The target is an ArsR-family transcriptional regulator from Tissierellia, or possibly one domain of it. Its binding site is a largely hydrophobic patch, edged with polar residues, where the N-terminal helix meets helices from later in the chain.

Target sequence: MIDIFKALGDENRMRLVNLLIHAELCVCEIEVMLDLNQSNISRHLKKLKDAGIISSSKDAQWIHYKISDKFINENGLLYNYLELEMQKDKILQGDLNRYMKYKNSNLNCQYIREDKDMVLEMIR

The starting design, a 93-residue minibinder: DEEEEKEEEILEILEEMMEEMDEVFEELEETKSPKEVEKEFSKEFKKAAEKYLKKLEKVDDDDDFSDFTLRMRLMIMYLAFIDEFERRQREKQ

Backbone model:
């Protein structure tokens, strides 16, 4: 309970949660969508995971993050509130627009590894 | 630096509110039926939110974005309490 409240008390962690409501993502994808460095993002992901809000899985060479099924099941009122209210915030919508451009461009983690600056330009 | 100190003060105020509401919730659970607990808690939470919002607005005076974010954080707190209560009621059955 208190861990969830504290974990959601940071603007960048709320941006992470908003993205992960809509997609399962690796760190490098989050990095280009939020324009934050990987160490900063990894620290925030750890706090969200320790609070039980997100879970991770490994797919060959990348770790992917998503909203935890347990969180959705145990915190349904909160999850539904977050999903609805975040759609109203202009900064959070900007992050989703970059995600939609990324998705519509058929990009992936390998493209980011090969040419991060190109990916950043394409989803700008 | 100034923004980080402001956030720390905001968190301290919100933690104070959370402690107050935790005590209110515990007392209601000891004295009221489950349906009464949720209804009475919502009333007490609203009163506390009005009090603590005044404290928070003194720290963060941005009327547009900060005000929306503070109300969102209070709603997150409220729903965390209600989700926990409902989970505990399901486990009793």
């Amino acid at each position: 309970m208190i861990d969830i409240f504290k974990a959601l008390g940071d603007e960048n962690r709320m941006r992470l949660v908003n993205l992960l409501i809509h997609a399962e993502l690796c760190v490098c994808e989050i990095e280009v969508m939020l324009d934050l460095n990987q160490s900063n993002i990894s620290r925030h992901l750890k706090k969200l995971k320790d609070a039980g809000i997100i879970s991770s899985s490994k797919d060959a060479q990348w770790i992917h993050y998503k909203i935890s099924d347990k969180f959705i099941n145990e915190n349904g009122l909160l999850y539904n509130y977050l999903e609805l209210e975040m759609q109203k915030d202009k900064i959070l919508q900007g992050d989703l627009n970059r995600y939609m451009k990324y998705k519509n461009s058929n990009l992936n983690c390998q493209y980011i590894r090969e040419d991060k600056d190109m990916v950043l330009e394409m989803i700008r | 630096d100034e923004e980080e100190e402001k956030e720390e003060e905001i968190l301290e105020i919100l933690e104070e509110m959370m402690e107050e509401m935790d005590e209110v919730f515990e007392e209601l659970e000891e004295t009221k039926s489950p349906k009464e607990v949720e209804k009475e808690f919502s009333k007490e939470f609203k009163k506390a939110a009005e009090k603590y919002l005044k404290k928070l607005e003194k720290v963060d005076d941005d009327d547009d974005f900060s005000d929306f974010t503070l109300r969102m954080r209070l709603m997150i707190m409220y729903l965390a309490f209600i989700d926990e209560f409902e989970r505990r009621q399901r486990e009793k059955q």

All structures and outcomes here are computed predictions, not laboratory measurements.

At the start, the binder's first helix lies against target I2, F5 and K6. Its third helix covers most of the remaining site, including target M1, L77, L78 and Y81. Each variant is made from the running best, and a mutation is carried forward only if it improves on that design.

D83L, applied to the starting design, yields a far looser predicted binder. The binder's D83, on the third helix, rests against target N75 and L77 and hydrogen-bonds to the backbone of target L77 and L78. Leucine's side chain cannot make those bonds, and the variant has no reliable placement on the target, which suggests that they help anchor the helix.

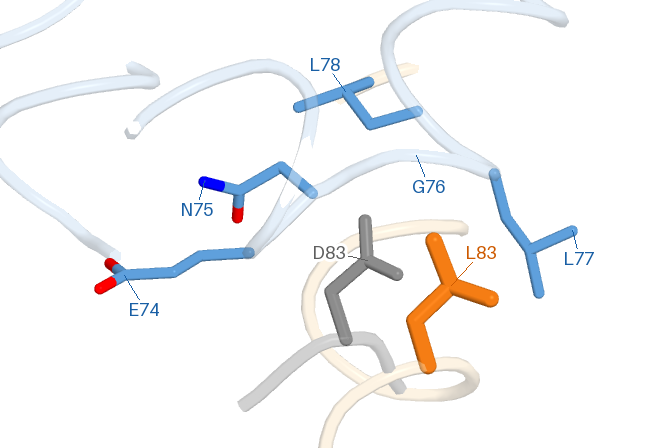
D83L beside target N75, G76, L77 and L78, with the old side chain in gray, the new one in orange and target residues in blue. The close-ups each come from a single predicted structure, whose polar contacts are dashed; the discussion ignores those that don't recur across predictions.

Applied to the running best, I76M is predicted to strongly disfavor binding. The binder's I76, also on the third helix, nestles among target L8, L78 and L82. With methionine there, no convincing complex emerges. Both residues are hydrophobic, so the likely difference is shape: a compact, branched side chain has become a long, flexible one.

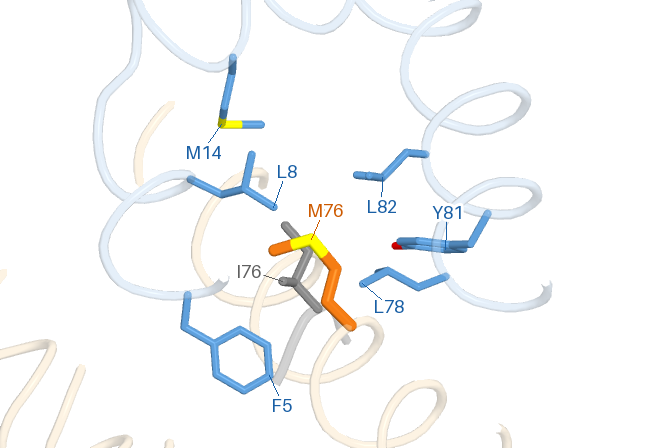
I76M among target F5, L8, M14, L78, Y81 and L82.

The binder is changed by F65V, with no net effect on predicted binding. Position 65 lies in a binder loop, and neither the aromatic ring nor the smaller valine keeps up any contact with the target.

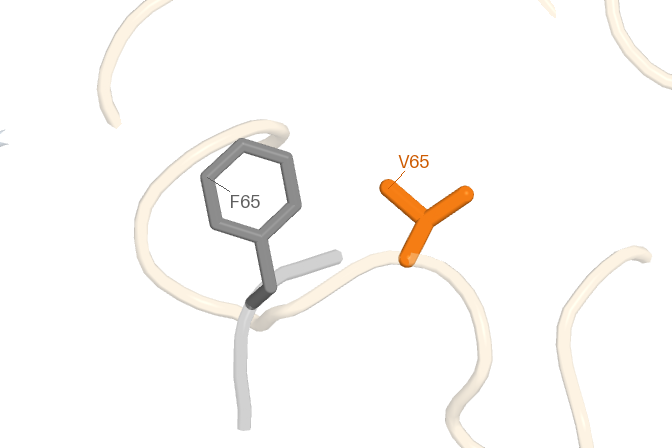
F65V, with the old binder laid onto the new pose and no target residue near enough to draw.

M72Q yields a far tighter predicted binder and becomes the running best. On the binder's third helix, M72 lies against target M14 and Y81, whereas glutamine only grazes target Y81 and E85. Lighter contact does not by itself explain so large a gain. One possibility is that a polar amide suits this spot, next to a target glutamate, better than a greasy side chain does.

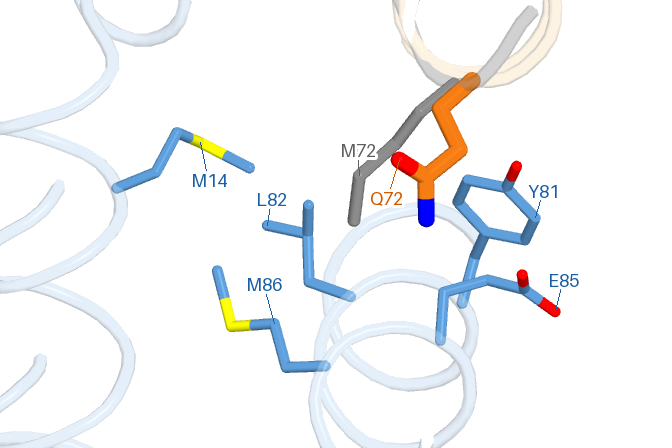
M72Q near target M14, Y81 and E85.

Applied to the running best, which now carries Q72, E86D is predicted to be binding-neutral. The mutation shortens a side chain late in the third helix while keeping its negative charge. Both versions merely brush target L77, so there seems little to gain or lose.

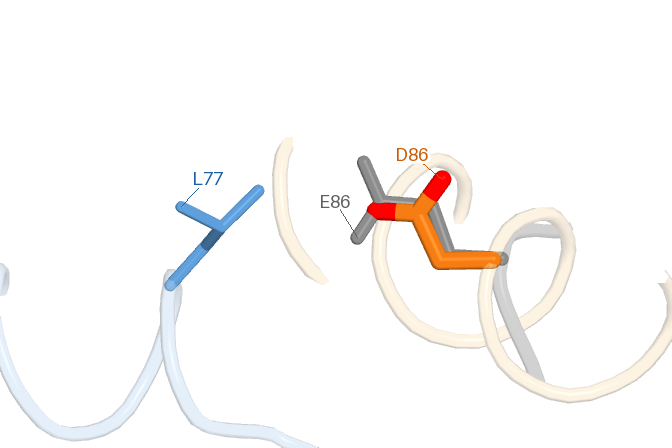
E86D next to target L77.

The binder is changed by L79M, and severe impairment of predicted binding follows. From the middle of the third helix, the binder's L79 spans target L77, L78 and Y81. Methionine keeps the leucines but loses the tyrosine. Leucine's forked tip probably fits this surface in a way that similar hydrophobic residues cannot copy.

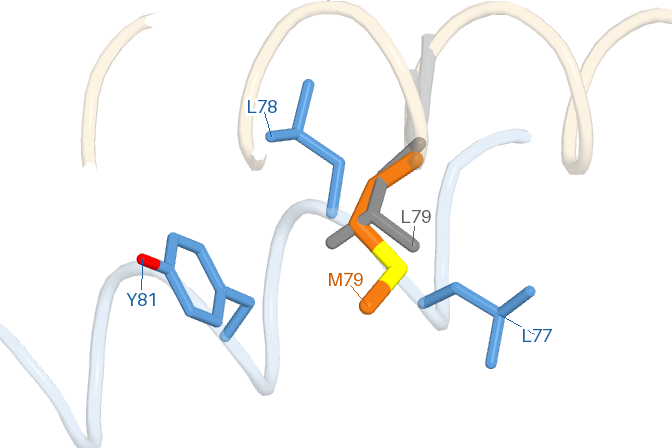
L79M facing target L77, L78 and Y81.

M77K yields a much looser binder in the prediction. The binder's M77 rests on the ring of target F5, and the lysine variant finds no dependable binding position. Lysine is also long and flexible, but its charged end would presumably be costly to bury against a nonpolar ring.

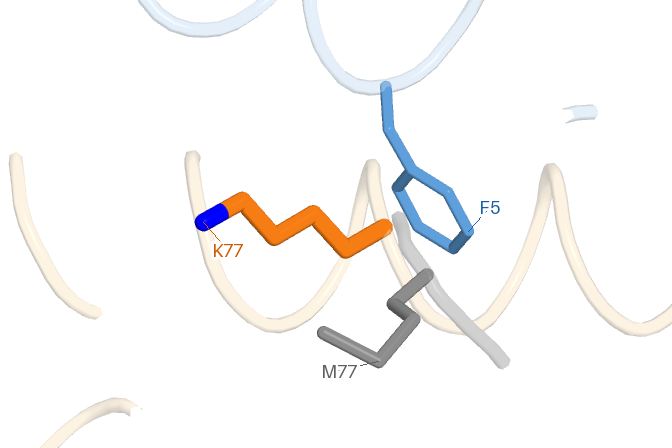
M77K beside target F5.

Applied to the running best, I76F sharply disfavors modelled binding. In this design the binder's I76 touches target L78, Y81 and L82. Phenylalanine reaches the same residues, but farther along the helix, binder E84 loses its contact with target M1. The larger ring may nudge the helix out of place. Together with I76M, this points to a pocket that suits isoleucine's size and shape.

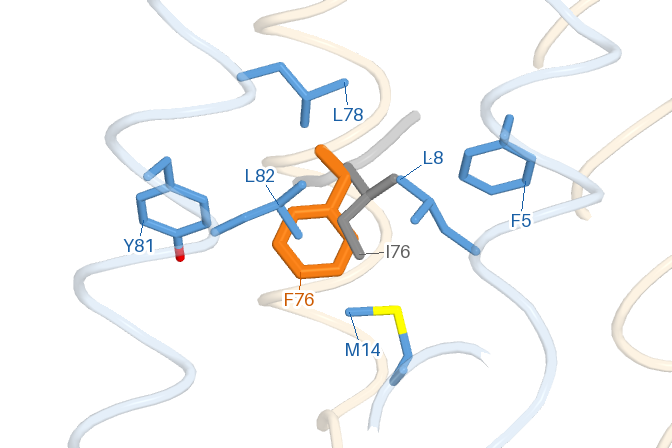
I76F among target F5, L8, M14, L78, Y81 and L82.

The binder is changed by M77V, and the predicted result is weaker binding. Valine still meets target F5, as methionine does, though its shorter side chain probably covers the ring less well. The setback is smaller than with lysine, consistent with a position that needs both nonpolar character and reach.

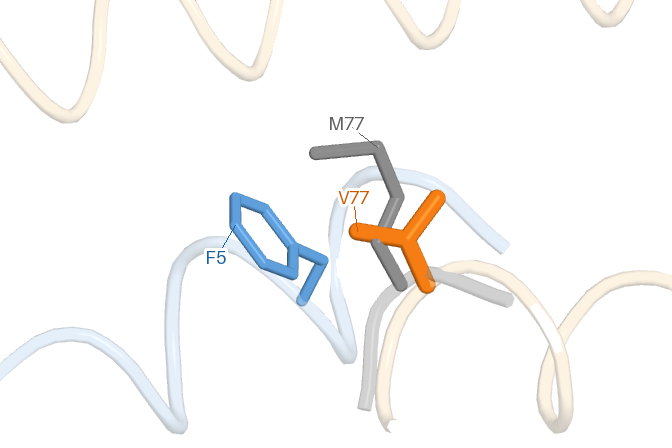
M77V beside target F5.

L79I yields a far looser predicted binder. Like leucine, isoleucine contacts target L77, L78 and Y81, but binder E84 comes away from target M1. The two residues are isomers, so a plausible cause is that branching closer to the backbone changes how the helix settles. Touching the same neighbors does not guarantee the same fit.

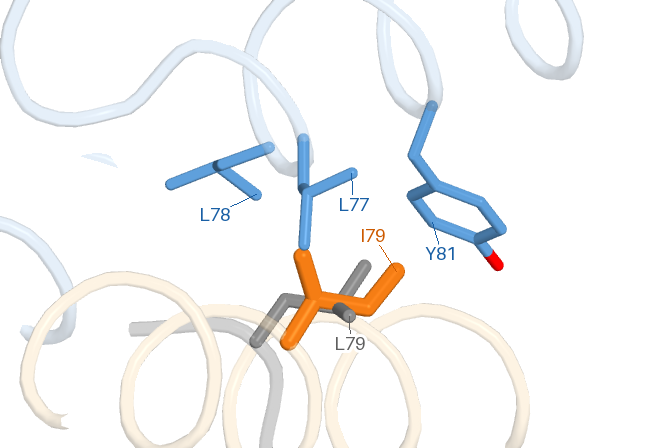
L79I facing target L77, L78 and Y81.

Applied to the running best, I82Y is expected to disfavor binding. Either residue at this third-helix position leans on target L77. The variant even adds contacts from the first helix, with binder D22 meeting target I2 and binder F25 meeting target M1. The contacts therefore do not explain the loss, although a bulky ring may sit less comfortably here than isoleucine.

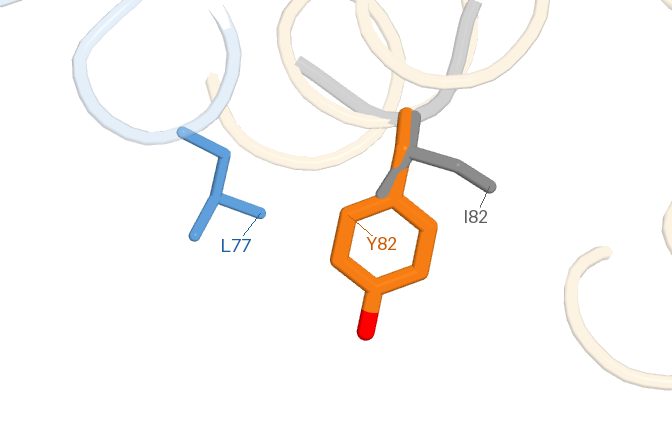
I82Y next to target L77.

The binder is changed by F81L, and predicted binding is impaired. Leucine preserves the contact that the binder's F81 makes with target M1, and D67 in a binder loop picks up target E11. Methionine often packs favorably against aromatic faces, so the ring may offer a better surface than leucine can.

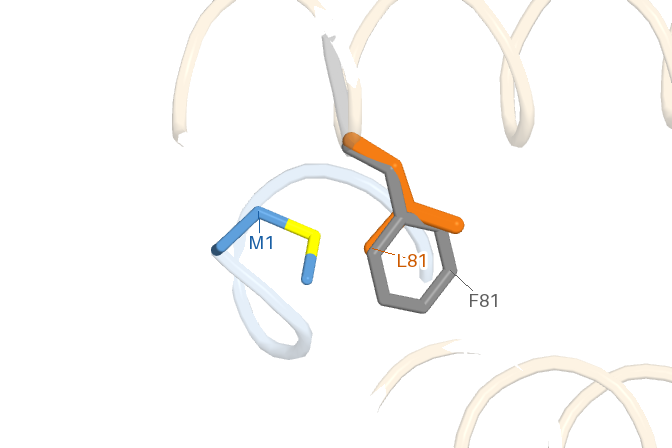
F81L beside target M1.

R90K yields a binder predicted to be about equivalent to the running best. Near the end of the third helix, the binder's R90 only skims target N73 and E74. Lysine keeps the positive charge and makes no lasting contact, so that light touch appears dispensable.

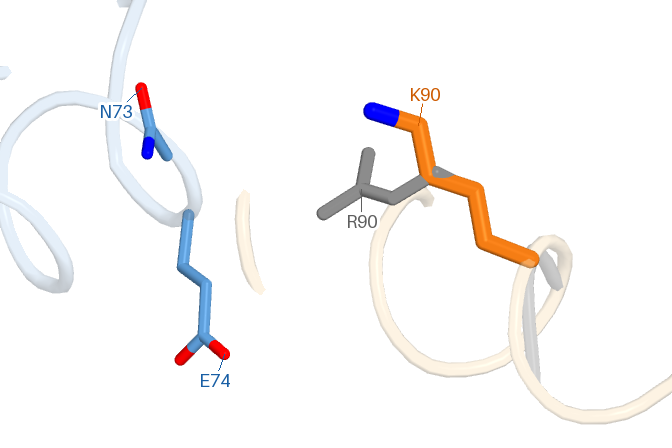
R90K near target N73 and E74.

Applied to the running best, D83E disfavors computed binding. Glutamate retains aspartate's hydrogen bonds to the backbone of target L77 and L78, and adds bonds to target N75 and the backbone of target G76. Elsewhere, binder D67 gains target E11, while binder I82 loses target L77. Keeping the carboxylate may be why this costs less than D83L, but the extra methylene seems to disturb the neighboring packing. More hydrogen bonds need not mean a better interface.

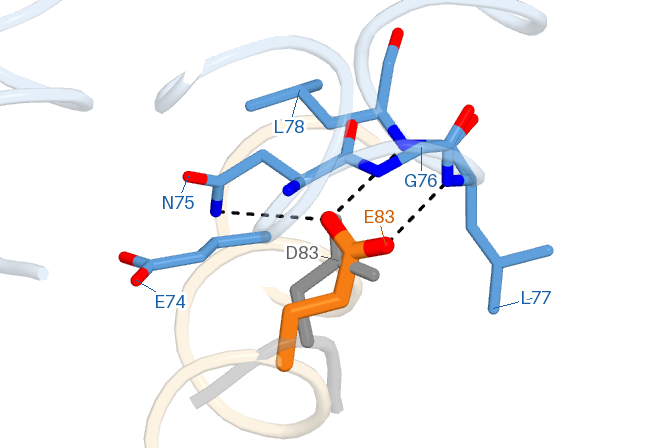
D83E beside target N75, G76, L77 and L78.

The binder is changed by D63V, and predicted binding stays about where it was. Neither side chain at this loop position engages the target in a sustained way. Binder D83 gains a hydrogen bond to the backbone of target G76, without evident benefit.

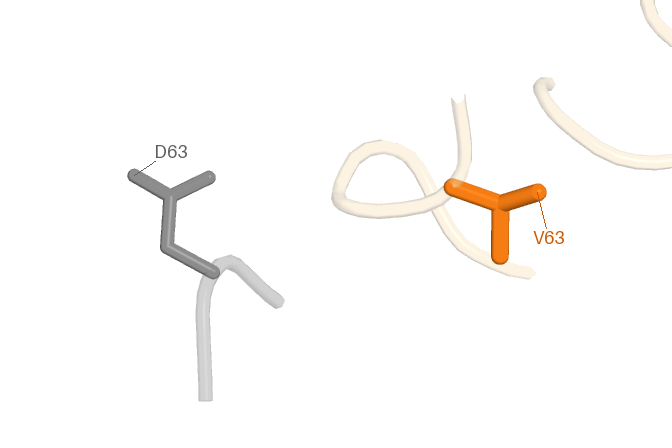
D63V, with the old binder superimposed on the new pose and no target residue close enough to show.

D22E yields a predicted binder on a par with the running best. On the first helix, the binder's D22 just reaches target M1, and the longer glutamate also grazes target I2. Such glancing contacts between an acid and nonpolar residues probably contribute little.

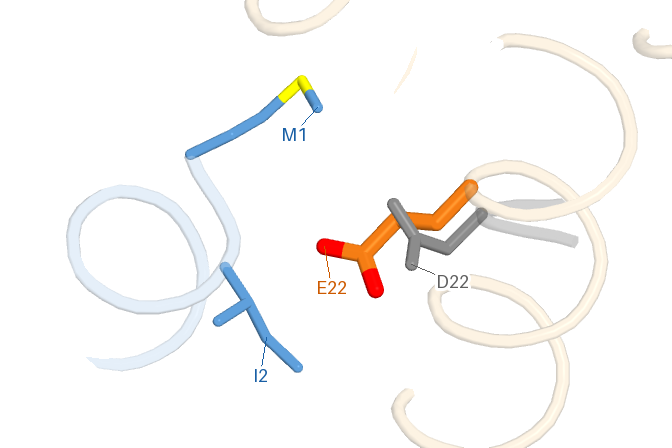
D22E near target M1 and I2.

Applied to the running best, D83Y is predicted to weigh heavily against binding. As with leucine, the variant cannot be placed on the target with any certainty. The binder's D83 sits by the first turn of a target helix, where exposed backbone NH groups are natural partners for a small carboxylate. Tyrosine is bulky and uncharged, and its hydroxyl is apparently no substitute.

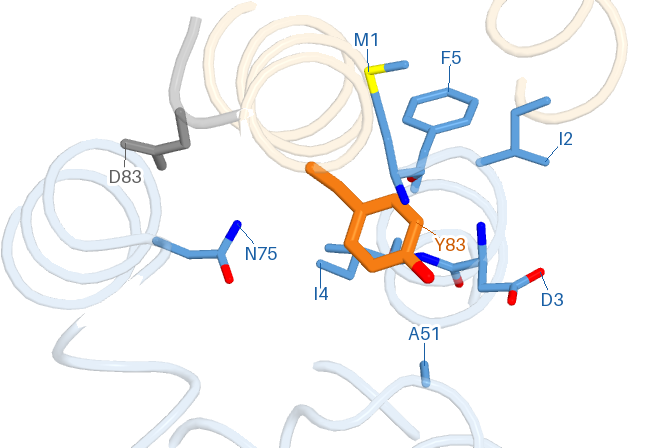
D83Y, with the variant laid onto the earlier design's pose and target residues including M1, I4, F5 and N75 drawn.

The binder is changed by L11F, with no net effect expected on binding. On the first helix, the binder's L11 hardly reaches target G9, while phenylalanine settles against it. Binder D67 also gains a contact with target E11. Glycine has no side chain, so the added ring may have little surface to bury.

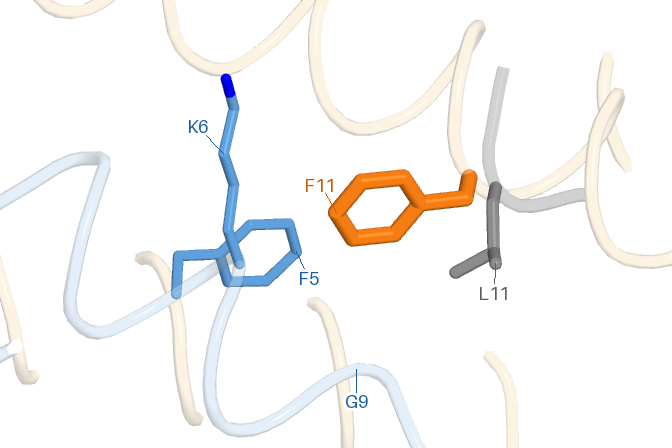
L11F near target F5, K6 and G9.

A80L yields a tighter predicted binder and becomes the running best. The binder's A80, in the middle of the third helix, touches only target M1. Leucine keeps that contact and extends to target I4, F5 and L78. It appears to fill a hydrophobic space that alanine leaves open, bridging the target's N-terminal helix and its later helix.

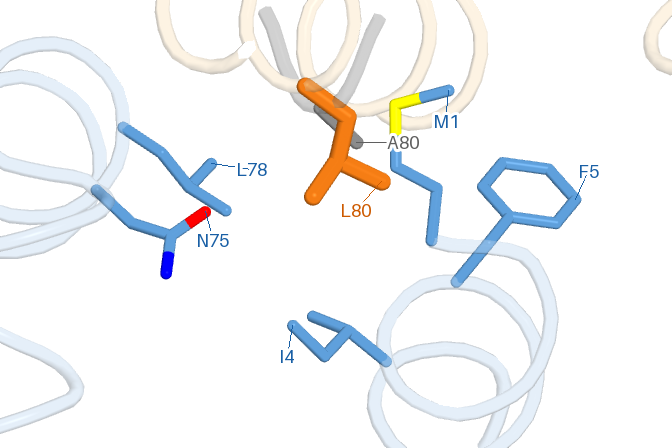
A80L among target M1, I4, F5, N75 and L78.

The best design overall carries M72Q/A80L and is predicted to bind far better than the starting design. Its modelled interface is well defined, and in it the binder's Q72 hydrogen-bonds to target E85, which supports the idea that this position suits a polar residue.

Final sequence: DEEEEKEEEILEILEEMMEEMDEVFEELEETKSPKEVEKEFSKEFKKAAEKYLKKLEKVDDDDDFSDFTLRQRLMIMYLLFIDEFERRQREKQ

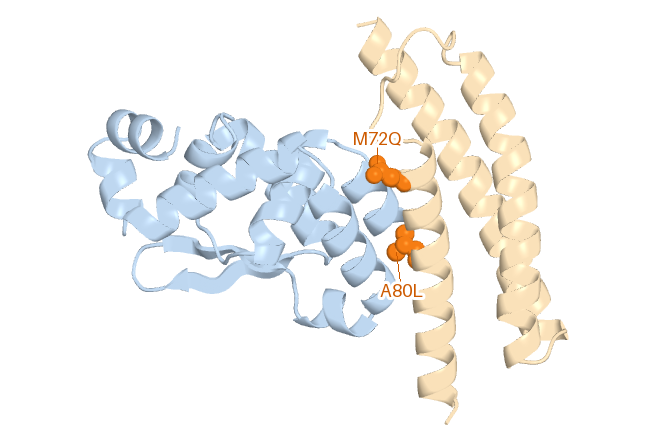
The whole final complex, with the target in pale blue, the binder in pale orange and the M72Q/A80L side chains as orange spheres.

Against this target, the predictions favor a binder helix with a closely fitted hydrophobic face and a polar contact at either end. On that face, they favor isoleucine at binder position 76 against target L78, Y81 and L82, leucine at 79 across target L77, L78 and Y81, and leucine at 80 reaching target M1, I4, F5 and L78. Around these, they prefer binder M77 on target F5, an aromatic F81 on target M1, and a compact I82 on target L77.

The favored polar contacts are a glutamine at binder position 72, within reach of target E85, and an aspartate at 83, bonding to the target backbone from G76 to L78. The binder's first helix adds L14 and M18 against target F5 and a salt bridge from E15 to target K6, though no variant tests these.

The predictions argue against removing or lengthening the binder's carboxylate side chain at 83, putting a charge on target F5, or reshaping hydrophobic residues that already fit, even by swaps as mild as leucine to isoleucine. The loop and outlying mutations tried make little difference. Extra bulk is favored where a small side chain faces unfilled hydrophobic space.